Q: What surface does this nanobody cover on its target, a DUF3168 domain-containing protein from Bacillaceae?

Target: MMNLLKYLFTLLSQAQKPVYFEQAPEKDSITLAPPKFPYIVFKLPDSLNVENDRQDYSLIIDIWDNRTDTTALENLTSQVDKLLYRLRVTDMNQFLMFERENRLMIPDEDTSIKRRQLQYTVKQYER

Starting nanobody: DVQLVESGGGLVQAGGSLGLSCAASGTINSDTIVGWYRQAPGKQREMVATSADVDLTIYADSAKGRFTISRDNAKNTVYLQMNSLKPEDTAVYYCNYGRIYRWYVGDNYWGQGTQVTVSS

A model of the two together, with the target as the first chain:
Amino acid sequence: MMNLLKYLFTLLSQAQKPVYFEQAPEKDSITLAPPKFPYIVFKLPDSLNVENDRQDYSLIIDIWDNRTDTTALENLTSQVDKLLYRLRVTDMNQFLMFERENRLMIPDEDTSIKRRQLQYTVKQYER
Amino acid sequence: DVQLVESGGGLVQAGGSLGLSCAASGTINSDTIVGWYRQAPGKQREMVATSADVDLTIYADSAKGRFTISRDNAKNTVYLQMNSLKPEDTAVYYCNYGRIYRWYVGDNYWGQGTQVTVSS
């Protein structure tokens, strides 16, 4: 879990947008201002012990924006998906496999807020 | 506020090697993401290599096998060793510094950049 969180932060930071785990705060603790759109929030809501040395995590990534023209949001969503799509990672203690499950447009009650969601299964094999 | 100073850029022939370094005024530890990005004329800035820990590094496909990021936490310094350079590697190279908290990584600090020019 610890290395997975660090890995996800590092990977998603390549998009050069703010990255948060679980939820965006009211104030970003570095800038001391509200999170700057667009920003990325990722979650690991579930894990499943799949026999022996394998554990599966659900990875949910939300990408938030407030612009009327959603072209940049779609491009950012595709950029983030490229970072994770069929990604395979090996380190000394584990092997990770990323499988994309869904890409969704999720409407918000506030119509000025735009949200795209990527869903992955992360298969972790311990060594 | 963290300041970053890149050095080591210059002119090099295709196939050659060049080492970049970046001195940070802030602490580099296991909660620090450091990285190298580059921007060629007319293109958007792209990641070259990032490091979240001594054993957790990510490379762009264009850099894999040729470039090596490393860090010296005691000296608050980040390095990029570039081998087998190609004209396509010509760009301004920027050092990047951010912190991983339990819940977030926010806006990052950037250096002023160092020019790398690879002649054919």

A: It covers a target helix bearing Lys6, Tyr7, Phe9 and Thr10, a strand from Val19 to Phe21, and loop residues including Gln16, Ser29 and Ile30. Numbering is sequential along each chain, with no antibody scheme. All structures and outcomes here are computed predictions, not experimental measurements.

Q: With the starting nanobody as the template, what does I100F in CDR3 do?

A: It scores above the start and becomes the template. Ile100 meets the target's Phe9, while the larger ring also reaches Leu5 and Lys6, probably covering more of the helix.

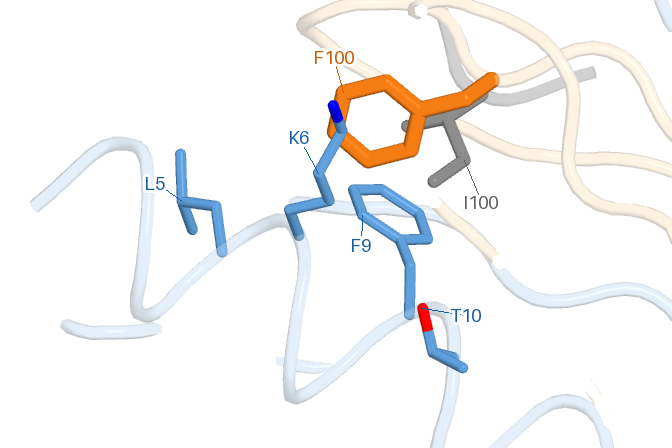
I100F, with the old side chain gray, the new one orange, and target residues Leu5, Lys6, Phe9 and Thr10 blue. In every panel, a dashed line is a polar contact in that particular model; the discussion ignores those that don't recur across predictions.

Q: And V105L, further along CDR3?

A: It scores about level, so the template stays. Leucine keeps valine's contact with target Phe9 and adds Ser13, but a backbone hydrogen bond to target Val19 is lost, perhaps cancelling the gain.

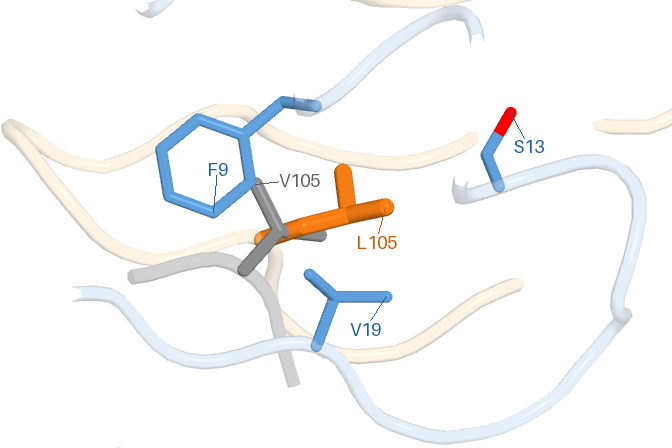
V105L beside target Phe9, Ser13 and Val19.

Q: What about I33W in CDR1, together with Y104S and V105M?

A: This variant scores below the template and is dropped. In the template, Ile33 grazes the target helix, Val105 meets target Phe9, and Tyr104 rests against target Tyr20 while hydrogen-bonding to Ser29. The variant cannot be placed reliably, and no single replacement can be blamed.

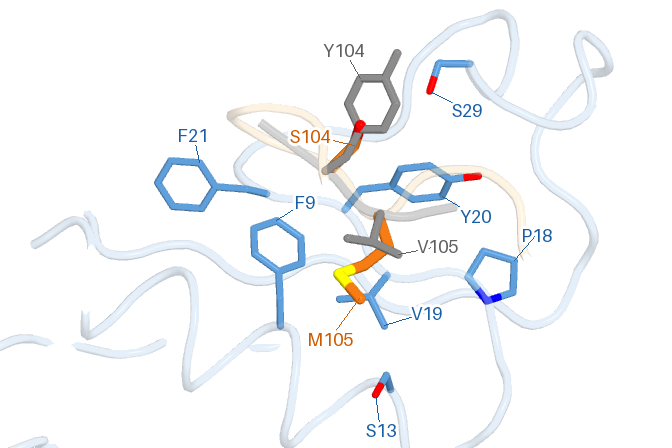
Y104S and V105M laid onto the earlier design's pose, near target Phe9, Val19, Tyr20 and Ser29.

Q: How does V105W fare?

A: Predicted binding is essentially unchanged, and valine stays. Tryptophan keeps the backbone bond and spreads from target Phe9 to Ser13 and Val19, so there seems to be room for bulk, though it brings no clear reward here.

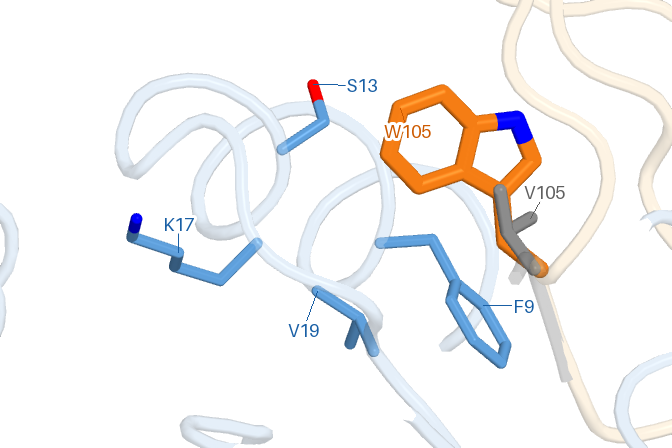
V105W with target Phe9, Ser13, Lys17 and Val19.

Q: What happens with Y104Q?

A: The replacement is predicted to diminish binding and is not kept. Glutamine can form hydrogen bonds but has no ring to lay against target Tyr20. That may be the cost, although the variant's placement is too uncertain to tell.

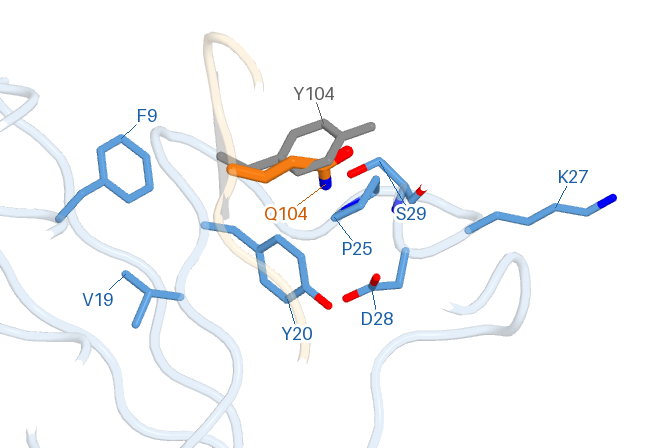
Y104Q near target Tyr20, Asp28 and Ser29.

Q: And F100I, Y104R and V105L combined?

A: They score on a par with the template, which stands. Arg104 trades tyrosine's hydrogen bond to target Ser29 for a salt bridge to Asp28, and Leu105 adds contact with target Ser13 and Val19. Meanwhile, Ile100 covers less helix, and the binder's Tyr37 and Arg45 let go of target Gln16, so gains and losses may balance.

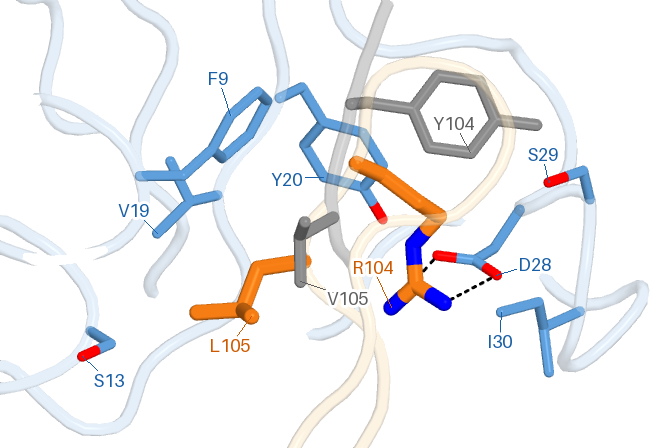
Y104R and V105L among target Phe9, Val19, Tyr20 and Asp28.

Q: What does L56I do in CDR2?

A: It is predicted to boost binding greatly and becomes the template. Leucine touches target Lys6 and Tyr7; isoleucine also reaches Met2 and Thr10. Branching nearer the backbone may fit this helix face more closely. The binder's Asp31 also gains a salt bridge to target Lys6.

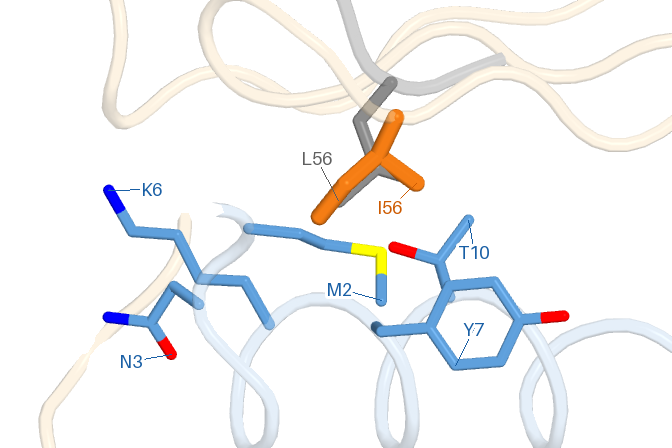
L56I against target Met2, Lys6, Tyr7 and Thr10.

Q: How about Y101F with Y104I?

A: The pair scores far below the template and is discarded. Tyr101 only brushes target Phe9, whereas Tyr104 contacts target Tyr20 and Ile30 and hydrogen-bonds to Ser29. Isoleucine's side chain cannot make that bond, but with two changes and no dependable structure, the cause stays open.

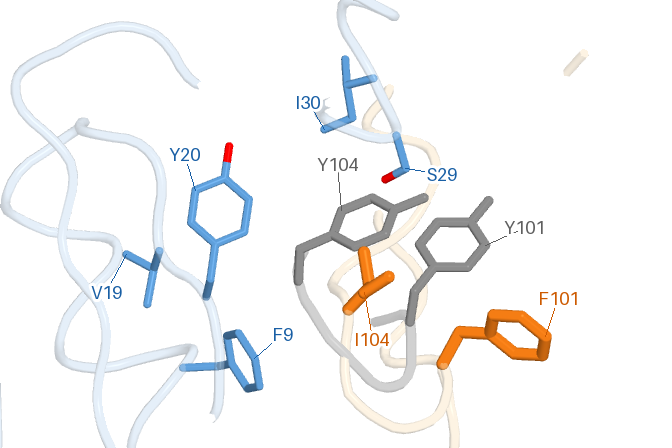
Y101F and Y104I near target Phe9, Tyr20, Ser29 and Ile30.

Q: And Y104R alone?

A: It is predicted to diminish binding sharply, so tyrosine stays. Arginine keeps contact with target Tyr20 and pairs with Asp28, but gives up Ser29 and Ile30, while the binder's Arg45 loses its hydrogen bonds to target Gln16. The salt bridge apparently cannot compensate in this template.

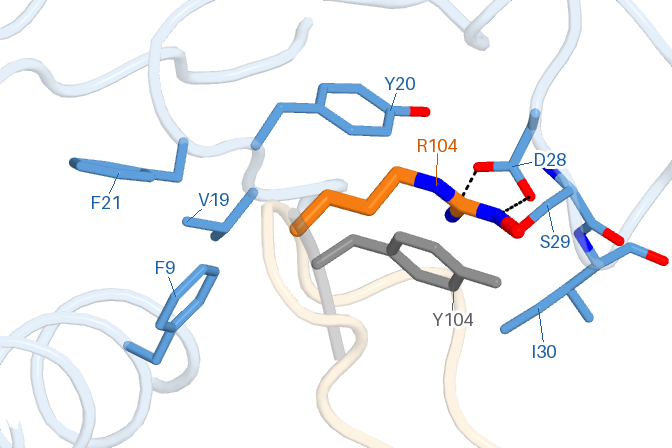
Y104R with target Tyr20, Asp28, Ser29 and Ile30.

Q: What comes of D53L in CDR2 plus G106S in CDR3?

A: This variant falls far below the template and is set aside. Asp53 forms a salt bridge with target Lys6 that leucine cannot make, and Gly106, which skims target Ile30, may give the loop useful flexibility. Either loss could matter, as no trustworthy arrangement emerges for the variant.

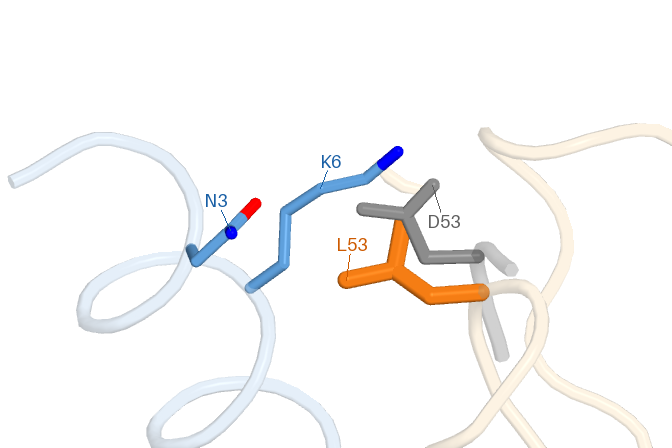
D53L beside target Asn3 and Lys6.

Q: What does V105L do on the present template?

A: Here it scores below the template and is not adopted. Valine and leucine both lean on target Phe9, so the contacts do not explain the drop.

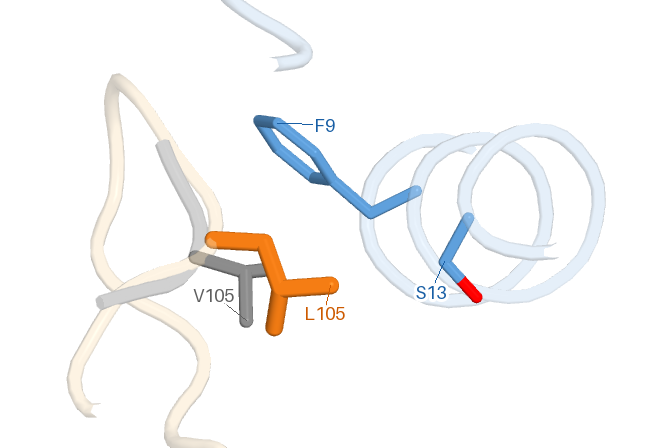
V105L next to target Phe9 and Ser13.

Q: And N29D in CDR1 with F100I?

A: Together they are predicted to diminish binding, leaving the template in place. Binder position 29 has no lasting target contact either way, and Ile100 meets target Lys6 and Phe9 as phenylalanine does. Contacts elsewhere come and go without revealing a clear cause.

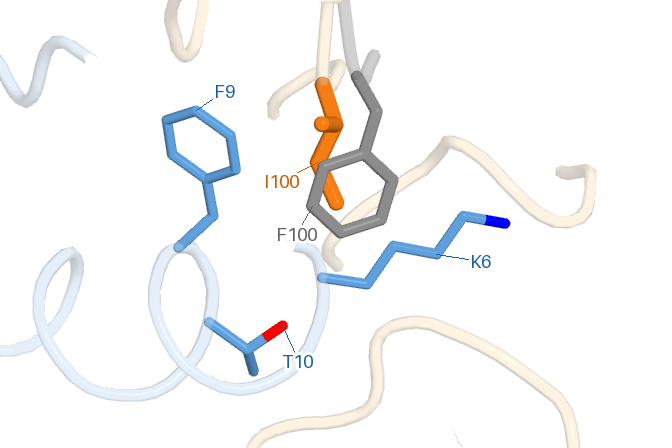
F100I beside target Lys6, Phe9 and Thr10.

Q: What if F100I comes with W103N?

A: That variant scores above the template and takes its place. Ile100 still meets target Lys6 and Phe9. Asn103 gives up tryptophan's packing against target Phe21 and Glu22, but keeps the backbone pairing with Phe21 and adds a side-chain hydrogen bond to its backbone. A small polar residue may suit this strand edge, though neither replacement is tested alone on this template.

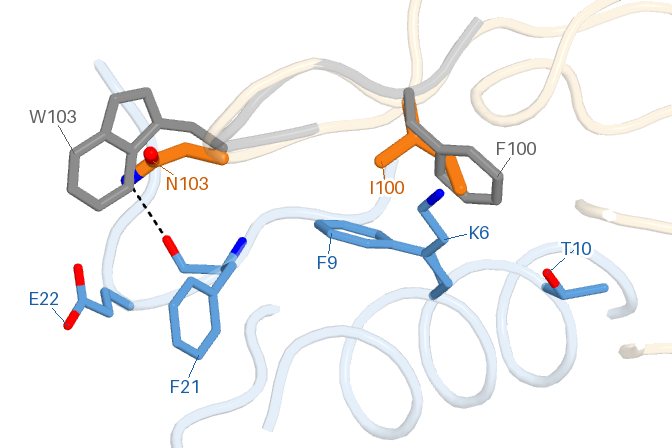
W103N and F100I with target Lys6, Phe9, Phe21 and Glu22.

Q: How do G98I, Y104R and V105L fare together?

A: They are predicted to boost binding, and all three enter the template. Ile98 lightly touches target Ser13, where glycine makes no stable contact. Arg104 exchanges the bond to target Ser29 for a salt bridge to Asp28 while retaining Tyr20 and Ile30. Leu105 extends from target Phe9 to Ser13 and Val19, with a backbone bond to the latter. Since Y104R and V105L bring no gain singly on earlier templates, any benefit from them probably depends on their neighbours.

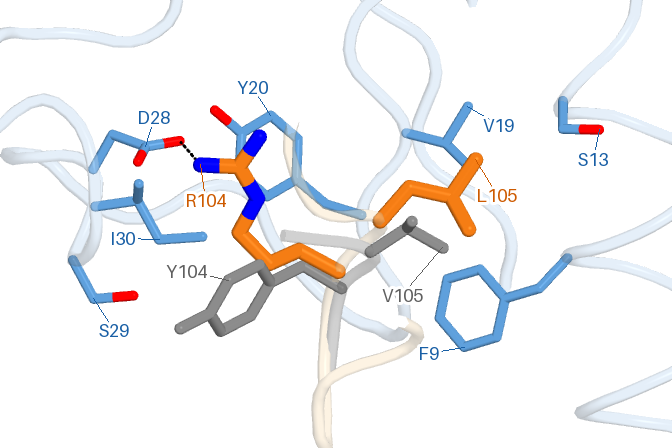
Y104R and V105L against target Phe9, Ser13, Val19, Tyr20, Asp28 and Ile30.

Q: What about L105G?

A: It scores far below the template, so leucine remains. Glycine preserves the backbone bond to target Val19 but loses the side-chain contacts with Phe9, Ser13 and Val19. This suggests that the patch needs nonpolar cover beyond the backbone pairing.

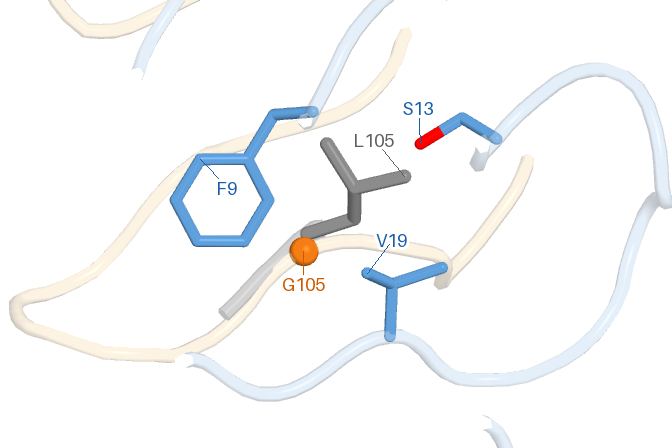
L105G by target Phe9, Ser13 and Val19.

Q: And D107Q in CDR3?

A: Predicted binding hardly moves, and the template is retained. Glutamine settles against target Ile30, which aspartate only grazes, but the binder's Arg104 loses some close contact with target Asp28, possibly an even trade.

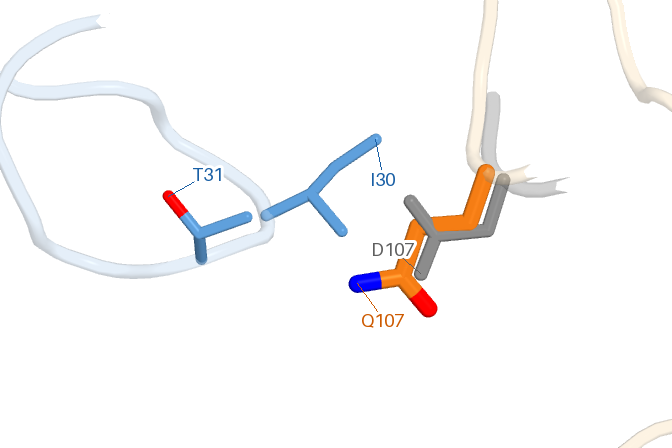
D107Q near target Ile30 and Thr31.

Q: Which design comes out best overall?

A: The one carrying L56I, G98I, W103N, Y104R and V105L, with position 100 back at isoleucine. It scores far above the start, and its interface is predicted with confidence.

Final nanobody: DVQLVESGGGLVQAGGSLGLSCAASGTINSDTIVGWYRQAPGKQREMVATSADVDITIYADSAKGRFTISRDNAKNTVYLQMNSLKPEDTAVYYCNYIRIYRNRLGDNYWGQGTQVTVSS

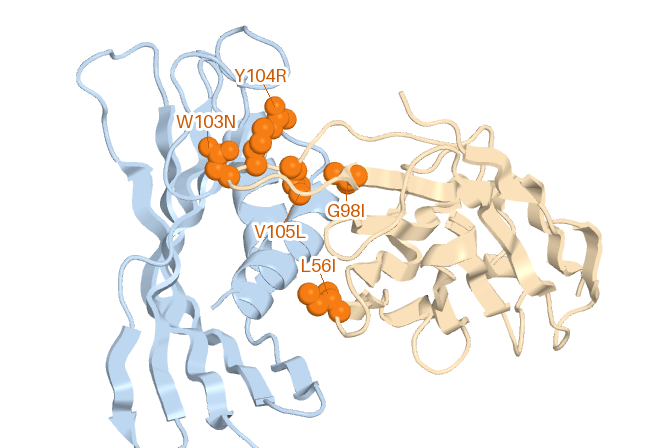
The whole final complex, with the target pale blue, the binder pale orange, and side chains that differ from the start as orange spheres.

Q: What does this target want from a binder?

A: Along the target helix, the predictions favor nonpolar side chains around Tyr7, Phe9 and Thr10. The binder's Ile56 has the clearest support, accompanied by Ile33, Ile58 and either isoleucine or phenylalanine at 100, depending on context. The binder's acidic Asp31 and Asp53 pair with target Lys6.

Along the strand, they favor backbone hydrogen bonds from binder positions 103 and 105, with asparagine at 103 alongside Ile100, and a hydrophobic side chain at 105. Position 104 does best when it spans target Tyr20 and the nearby loop, as tyrosine or, in the company of Ile98, Ile100, Asn103 and Leu105, as arginine.

They argue against glycine at 105 and against glutamine or an unaccompanied arginine at 104. Serine or isoleucine at 104 and the loss of Asp53 also look unfavorable, though these appear only in combination with other replacements.